Side-chain replacements in a minibinder for tRNA-dihydrouridine synthase

The starting design is a 93-residue helical minibinder: SIEELEEKRKKELLELLKDENEFFGNPDYLNFDYLYSLSFEELKKEIQEYLEEMEPYFEYRGSPAARLFNKFKKAFEEVYDEYYEELEELKKQ

Its target is a tRNA-dihydrouridine synthase from Pseudomonadota, or possibly one domain of it: MTLSSASNANLQIGSVTVPGTVVLAPMAGITDAPLRRMALRYGASLAVSEMVASDALARGHEETVLRAEGEGVAIHAVQLAGNEPASMARAAKMAEAAGARIIDINMGCPAKRVTTGLAGSALLRDLDLATSIIESVVGAVDVPVTLKTRLGWDDAATVAPELARRAEAIGVQLVTIHARTRCQFYTGRADWAAIRAVRQAVRIPVLANGDLVAAEDAPAMLAASGADGLMIGRGAQGRPWFPGQVQARLAGGSTPADPPLDEQRDVLLELYEGWLSHYGRELGMRCARKHIGWSLAAAAVTAGRPPEAARGWRQRLLTLEEPAQVAQGIRDAFDELAWRAAA

Here is the predicted structure of the unmutated complex.
């Protein structure tokens, strides 16, 4: 697949040029350094890690984790979550010092039960607090700052266009919009068209986020939203190649096929070793469990079977206590899937 | 009614889970359409499995992420407790 159109689409985030327009979302506990490196190898344009800002800093450990999360990643983008301007600025400085080249602001807030409602902030409801957080972060670092937010608090009121306009005026270099309001407990689909108001409000790049799980839907998502690119979340679960497939589909060709089963096996085995190295044996085995399940479900689909066909293998692999047994079980599961596919 | 209580408490669990996902990452991480289709007990089980799968990451990260994650875990338990208390009161009637 070639990306050679008359104008190759790259995201320009301040002084940082991102190769492409499809970004892997930060997902705590999911998009760690091993997964982010693999997604980038398979064509994700950028992959974002996350950090929680706090007044009570475990400075030495947190900085060590940030450096490990940036290992082997050319453009390390770090998302910050928090609700207090000074702690957000301090976290941004720490992340920049640890090698982050982009700082992303998460405009989420803890739930009422977590913050007692009175002590926390609903940043989407308090544009002045959101503005002061953005100002504090932009003022604290020299690297580009980006913003991620939802359309608004509820379906009746969307604050994202105004927040994006304020963010741009402060110096934010890109905005990502999740196409659901915070109050939606929705059985339908994300409202991609609602992002268009944000695109019209600013000149900086806008990414659309929400519910993309099939690469063939990506052109419709881009067209409906007017966005300059896409951010991929759960669609990449078990499928580190998915952002690259989306990028290729947007370049105007057909969607590339999933990797063959033997390549998917080798990817998962490499990731497994990466998680053991990154987290250590005990935590690495535990962190890998969800990924193994997702990868086997994706492999079942590649083999022409429903994802549930992998359930027995997933359950068996999760009981194994030795890394070598898990690795062999992964090979056995893929061998079984390949045998049935050839039949 | 029991049905109204279940729907109310399911919505509270889903709102809390959305907030947890949004604060720690992409709100698209979980399939909320699927989760909304579940009974309260099925939803509780899915949340517990999710939290167990996330726990080693937060052990690795340490504070402050671990402290906030534990506050979310406590918040889920409070919803479970409130549901069961109200359910028992409705059964007496």
């Amino acid at each position: 697949m070639t990306l050679s159109s008359a104008s190759n689409a790259n995201l320009q985030i301040g002084s940082v040029t991102v190769p492409g327009t499809v970004v892997l979302a930060p997902m705590a506990g999911i998009t760690d350094a091993p997964l982010r490196r693999m997604a980038l190898r398979y064509g994700a344009s950028l992959a974002v890690s996350e950090m929680v800002a706090s007044d009570a800093l475990a400075r030495g450990h947190e900085e060590t984790v940030l450096r490990a999360e940036g290992e082997g990643v050319a453009i390390h983008a770090v998302q910050l979550a928090g609700n207090e301007p000074a702690s957000m600025a301090r976290a941004a400085k720490m992340a920049e010092a640890a090698g982050a080249r982009i700082i992303d602001i998460n405009m989420g807030c803890p739930a009422k039960r977590v913050t007692t409602g009175l002590a926390g902030s609903a940043l989407l409801r308090d544009l002045d607090l959101a503005t002061s957080i953005i100002e504090s972060v932009v003022g604290a670092v020299d690297v580009p700052v980006t913003l991620k937010t939802r359309l608004g608090w509820d379906d009746a009121a969307t604050v994202a266009p105004e927040l994006a306009r304020r963010a741009e005026a402060i110096g934010v270099q890109l905005v990502t919009i999740h196409a659901r309001t915070r109050c939606q407990f929705y059985t339908g689909r994300a409202d991609w068209a609602a992002i268009r108001a944000v695109r019209q409000a600013v000149r900086i790049p806008v990414l659309a986020n929400g519910d993309l799980v099939a690469a063939e839907d990506a052109p419709a998502m881009l067209a409906a939203s007017g966005a300059d690119g896409l951010m991929i979340g759960r669609g990449a679960q078990g499928r580190p190649w998915f952002p690259g497939q989306v990028q290729a589909r947007l370049a105007g060709g057909s969607t590339p096929a999933d990797p063959p089963l033997d390549e998917q096996r080798d990817v998962l085995l490499e990731l497994y070793e990466g998680w053991l190295s990154h987290y250590g044996r005990e935590l690495g085995m535990r962190c890998a469990r969800k990924h193994i399940g997702w990868s086997l479900a994706a492999a079942a689909v590649t083999a022409g079977r429903p994802p549930e066909a992998a359930r027995g293998w997933r359950q068996r692999l999760l009981t194994l206590e030795e890394p070598a047994q898990v690795a062999q079980g992964i090979r056995d599961a893929f061998d079984e899937l390949a045998w049935r596919a050839a039949a | 009614s029991i049905e109204e209580l279940e729907e109310k408490r399911k919505k509270e669990l889903l709102e809390l889970l959305k907030d947890e996902n949004e604060f720690f990452g992409n709100p698209d991480y979980l399939n909320f359409d699927y989760l909304y289709s579940l009974s309260f007990e099925e939803l509780k089980k899915e949340i517990q499995e999710y939290l167990e799968e996330m726990e080693p990451y937060f052990e690795y990260r340490g504070s402050p992420a671990a402290r906030l994650f534990n506050k979310f875990k406590k918040a889920f338990e409070e919803v479970y407790d409130e549901y069961y208390e109200e359910l028992e009161e409705l059964k007496k009637q």

All structures and binding outcomes here come from computation, and none has been measured.

The binder's first helix runs past target F185 and ends in E22, F23 and F24, whose backbone hydrogen-bonds to target N106 and A28. The following loop lays binder residues 26 to 29 against target P26, H178, N209 and Q237. The third helix brings Y57, Y60 and R61 to target E50, V65 and Y279, and the fourth lies along target R113 and V114. Each round modifies the best design so far, called the parent.

1. The first round combines E15D, F58N, Y60W and E82D, and the variant is far inferior by the score. The shorter aspartates give up packing on target F185 at binder position 15 and a salt bridge to target R113 at position 82. In the third helix, N58 loses a marginal contact with target A28, while W60 keeps the tyrosine's partners and adds target L283. Lost reach may contribute, but no single replacement can be blamed.

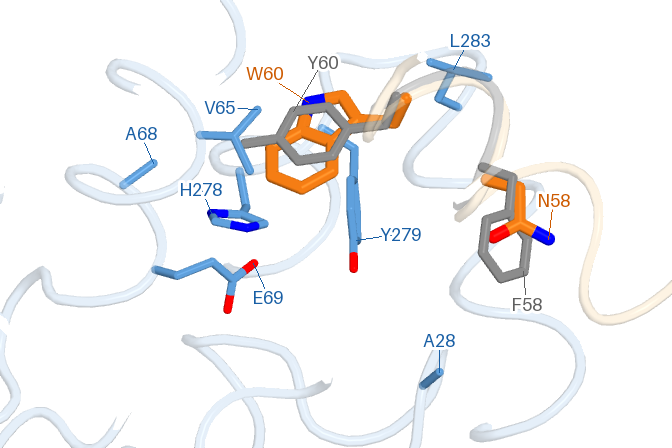
Y60W and F58N near target A28, V65, H278, Y279 and L283, with old side chains in gray, new ones in orange and target residues in blue. These views use one predicted model apiece and draw its polar contacts as dashes; the discussion ignores those that don't recur across predictions.

2. K11A, D33P, Y60Q and R61Y together are strongly disfavored by the calculation. The variant cannot be placed reliably on the target, so its contacts are unknown. In the parent, K11 and D33 only graze the target, whereas Y60 rests on target V65, H278 and Y279, and R61 pairs with target E50 and E62. Removing that ring and charge is a plausible cause, though a proline could also disturb the second helix.

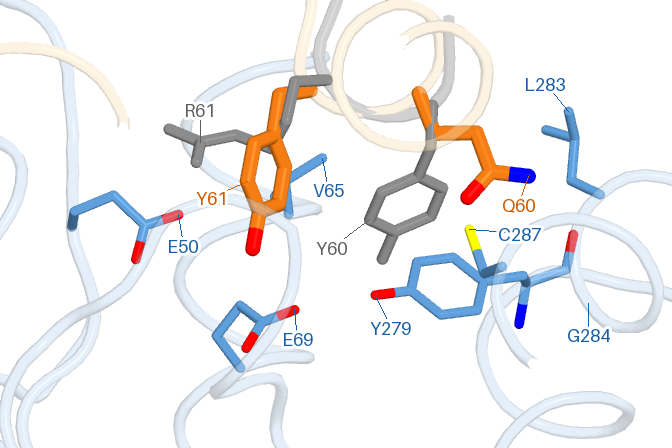
Y60Q and R61Y laid onto the parent's pose, near target E50, V65 and Y279.

3. M54E, alone in the third helix, is inferior by the score. The methionine lightly brushes target A28, G29 and K290, and the glutamate is just as loosely engaged with A28 and K290. Elsewhere some contacts form, while binder D28 loses its hold on target G210 and D211. A poorly paired charge may be costly here, but the local contacts do not settle it.

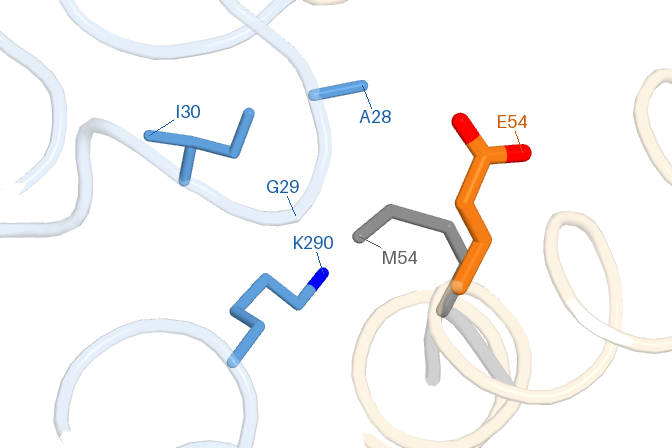
M54E beside target A28, G29, I30 and K290.

4. The calculation strongly disfavors the set K18H, E22W, P56L and Y57H. Binder H18 gains a hydrogen bond to target R150. W22 spreads over target M107, K148, H178 and their neighbors, but forfeits the glutamate's salt bridge to R150. In the third helix, L56 loses target C287, and H57 keeps a hydrogen bond to target E50 while losing A28 and Y279. Extra packing at one site evidently does not offset the combined changes.

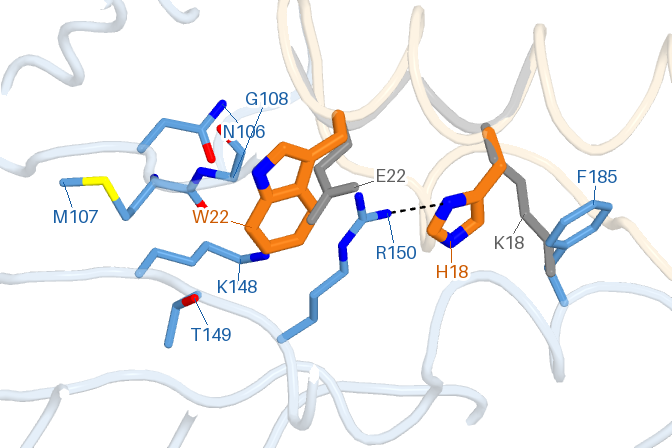
E22W and K18H among target N106, M107, K148, R150 and F185.

5. With the single loop replacement D28S, the design is far inferior by the score. The aspartate hydrogen-bonds to target H178 and the backbone of G210 and D211, whereas serine merely skims target R234 and Q237. The pose shifts, and even the distant binder R61 loses its salt bridge to target E62. The carboxylate appears to anchor the loop despite the nearby negative charge of target D211.

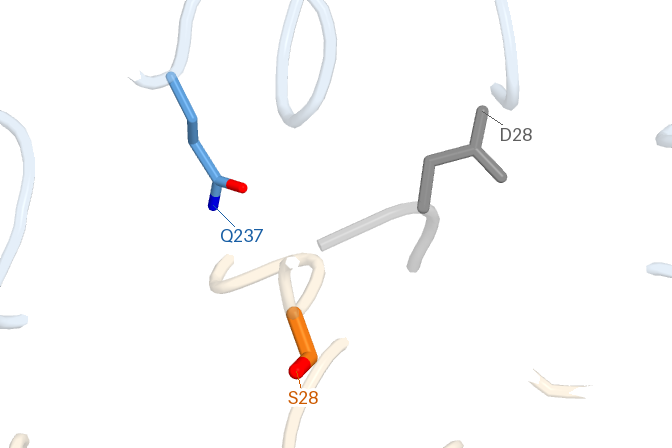
D28S near target Q237, with the old binder laid onto the new pose.

6. E15Q, K18N, P64G and L68M, still on the starting design, are favored by the calculation. In the first helix, Q15 adds a hydrogen bond to the backbone of target R182, and N18 trades the lysine's bond to the target Q184 backbone for one to R150. Both stay against target F185. In the fourth helix, G64 gives up packing on target V52 and S54, while M68 settles on target P110. Amides can both donate and accept hydrogen bonds, which may suit this mix of backbone and arginines, but the credit belongs to the set. All four replacements pass into the new parent.

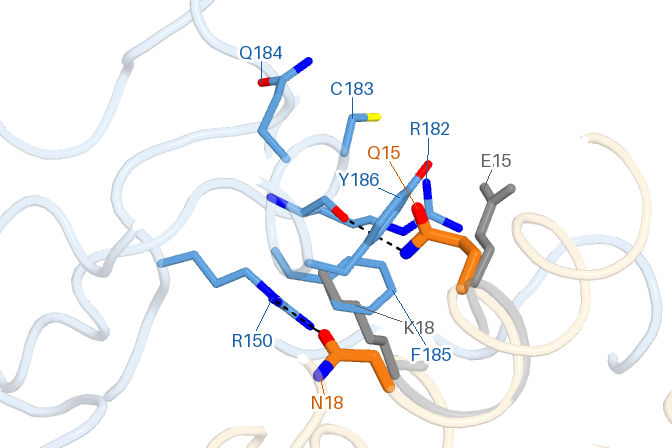
K18N and E15Q beside target R150, R182, Q184 and F185.

7. R61K, in the third helix, is disfavored by the calculation. In this parent the arginine forms a salt bridge with target E62, lies against V65 and hydrogen-bonds to the M51 backbone. Lysine is left with a hydrogen bond to the backbone of target E50. Positive charge alone seems insufficient, perhaps because the broad guanidinium group can span partners that an amine cannot.

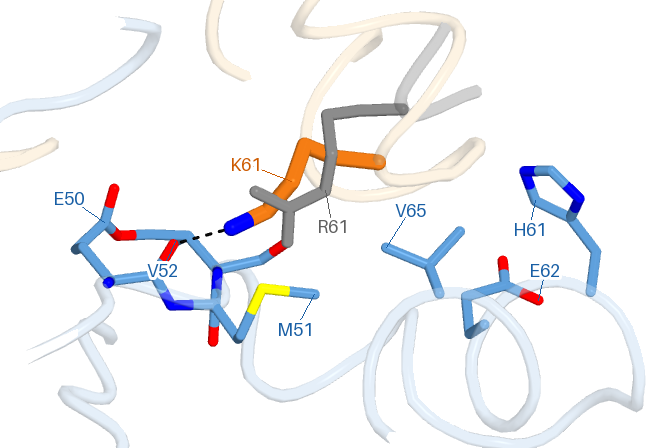
R61K among target E50, M51, H61, E62 and V65.

8. The loop replacement N26D proves superior by the score and is carried forward. Like the asparagine, the aspartate touches target A25 and hydrogen-bonds to target P26 and N209. It no longer packs against target K148, but the backbone of binder G25 now bonds to that lysine instead of Q79, and the backbone of binder D28 bonds to target R234. A negative charge may suit these basic surroundings, although D26 shows no salt bridge.

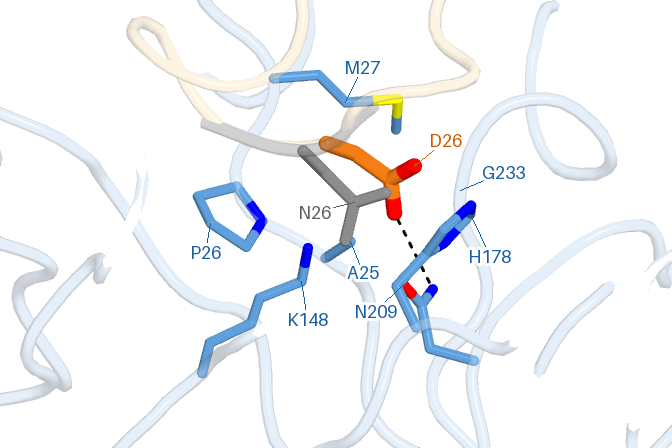
N26D near target A25, P26, K148 and N209.

9. K11W, F24W, N31E and P56D make the new parent far inferior by the score. Binder W11 gains packing on target Y186, E31 loses target R234, and D56 exchanges packing on target R286 and C287 for a salt bridge to R286. W24 still lies on target A28 and V52, but its backbone hydrogen bond to A28 is gone. The larger ring may displace the end of the first helix, though this round does not isolate that effect.

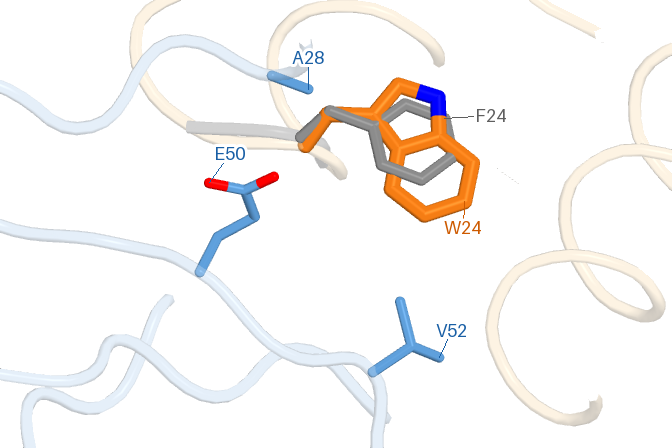
F24W beside target A28, E50 and V52.

10. M54E returns on the current parent and is strongly disfavored by the calculation. Here the methionine rests against target A28, and the glutamate swaps that contact for a salt bridge to target K290. Glutamate thus loses with this salt bridge and, in round 3, without it. Both results suggest that the position prefers a nonpolar side chain, possibly because a carboxylate must shed water to sit there.

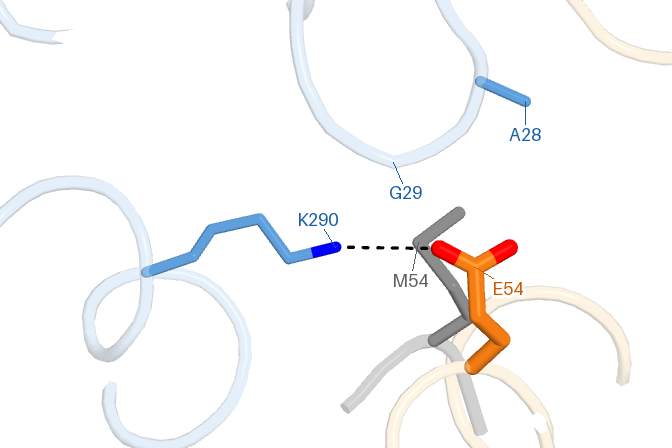
M54E near target A28, G29 and K290.

11. N18D, in the first helix, is about level with the parent by the score. The hydrogen bond to target R150 becomes a salt bridge, and packing on target F185 persists. Meanwhile the binder loop gains some packing but loses its backbone bonds to target K148 and R234. These changes may cancel, and the parent keeps N18.

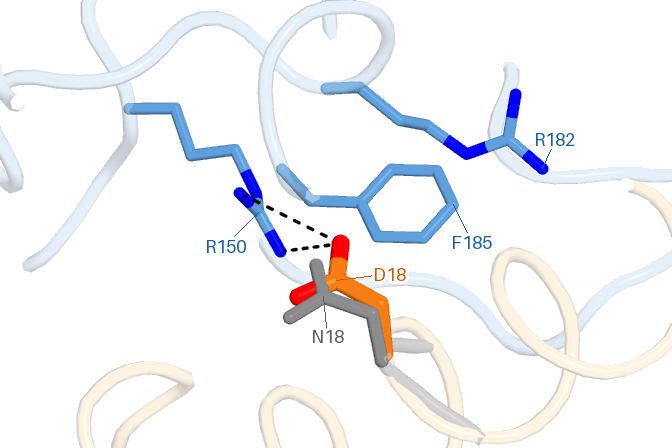
N18D with target R150, R182 and F185.

12. The calculation neither favors nor disfavors Q15W to any clear degree. Tryptophan stays on target F185 but drops the glutamine's contacts with target R182, while nearby binder L16 and D19 pick up target R113 and A111. This first-helix position seems to accept quite different side chains that reach F185. Q15 is retained.

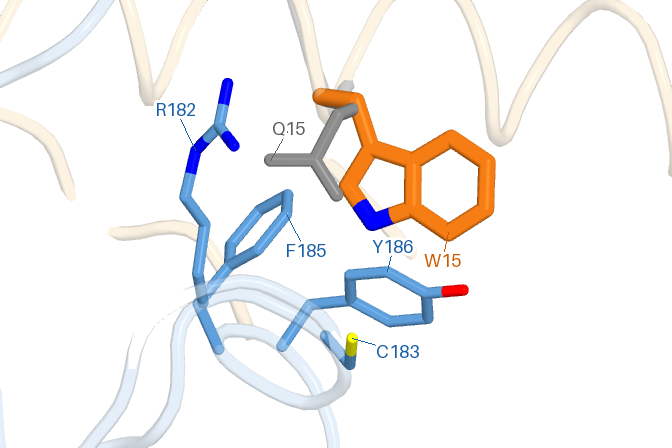
Q15W beside target R182, C183, F185 and Y186.

13. L14I, one position earlier, is far inferior by the score. Leucine sits against target F185, which isoleucine scarcely reaches. Binder N18 and G25 also lose their hydrogen bonds to target R150 and K148, although other contacts appear. Branching closer to the backbone may change how the helix seats, but so small a local change does not fully explain so large a drop.

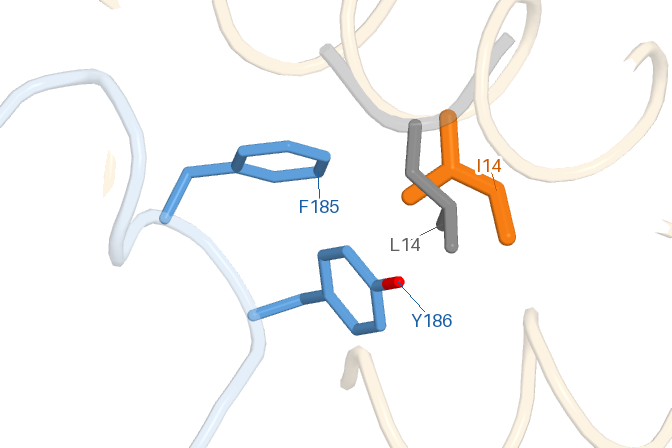
L14I next to target F185 and Y186.

14. Y57S, in the third helix, is disfavored by the calculation. The tyrosine fills the space among target A28, G29, E50 and Y279 and hydrogen-bonds to E50. Serine finds new hydrogen bonds to the backbone of target G29 and to K290, but keeps only the packing on G29. The new bonds apparently cannot make up for the ring and the reach of its hydroxyl.

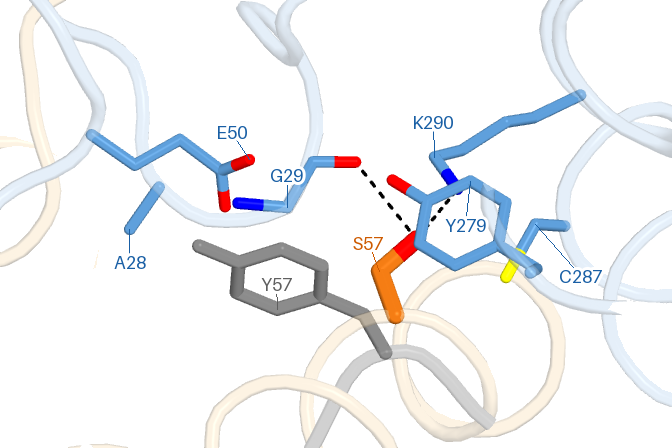
Y57S among target A28, G29, E50, Y279 and K290.

15. The combination K11F, L16I, N31D and E78W is far inferior by the score. Binder F11 gains packing on target F185 and Y186, I16 loses faint contacts with target A111 and V114, and D31 stays against target R234. In the fourth helix, W78 gives up a salt bridge to target R113 and finds no lasting partner. Binder Q15 also lets go of target R182. The lost polar contacts may matter, but their effects cannot be separated from the rest.

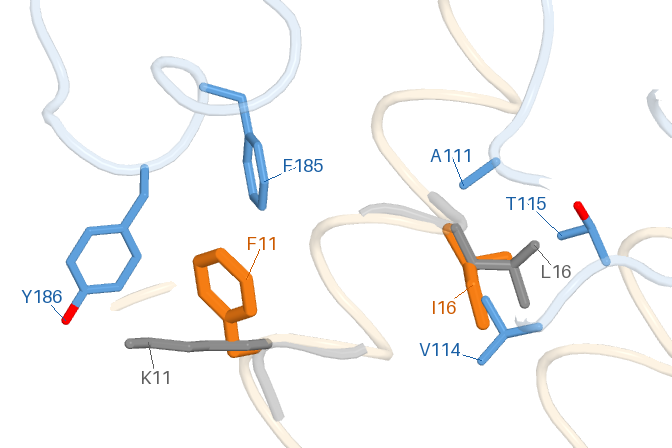
K11F and L16I near target A111, V114, F185 and Y186.

The best design is the parent from round 8, carrying E15Q, K18N, N26D, P64G and L68M. It is far superior to the start by the score, and its interface is predicted with confidence.

Final sequence: SIEELEEKRKKELLQLLNDENEFFGDPDYLNFDYLYSLSFEELKKEIQEYLEEMEPYFEYRGSGAARMFNKFKKAFEEVYDEYYEELEELKKQ

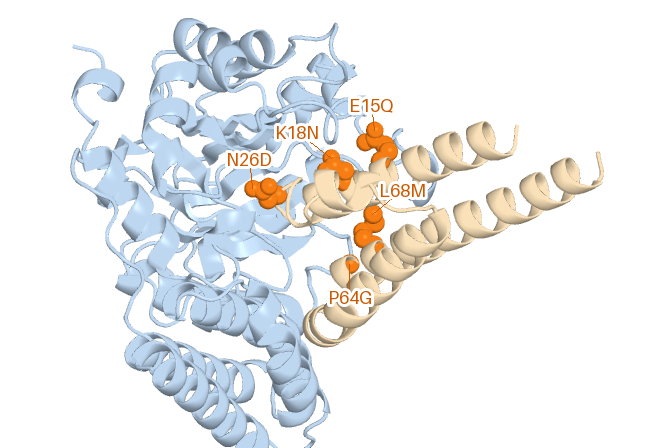
The final complex, with the target in pale blue, the binder in pale orange and side chains that differ from the start as orange spheres.

For this target, the predictions favor a binder whose first helix and following loop bring acidic side chains and backbone hydrogen bonds to target K148, R150, H178 and N209. Single replacements support aspartate at binder positions 26 and 28, while the case for keeping E22 and F24 rests on combined rounds. Along target F185, the predictions favor leucine at binder position 14, and accept glutamine or tryptophan at 15 and asparagine or aspartate at 18.

In the binder's third helix, they favor nonpolar methionine at 54 beside target A28, tyrosine at 57 between target E50 and Y279, and arginine at 61 facing target E50 and E62. Binder Y60, G64, M68 and the glutamates that pair with target R113 belong to the best design but are not tested alone.

The predictions argue against shrinking binder D28 or Y57 to serine, placing glutamate at 54, and assuming that swaps as mild as L14I or R61K are harmless. A new salt bridge or larger ring brings no predicted gain in these rounds when existing packing or hydrogen bonds are lost along the way.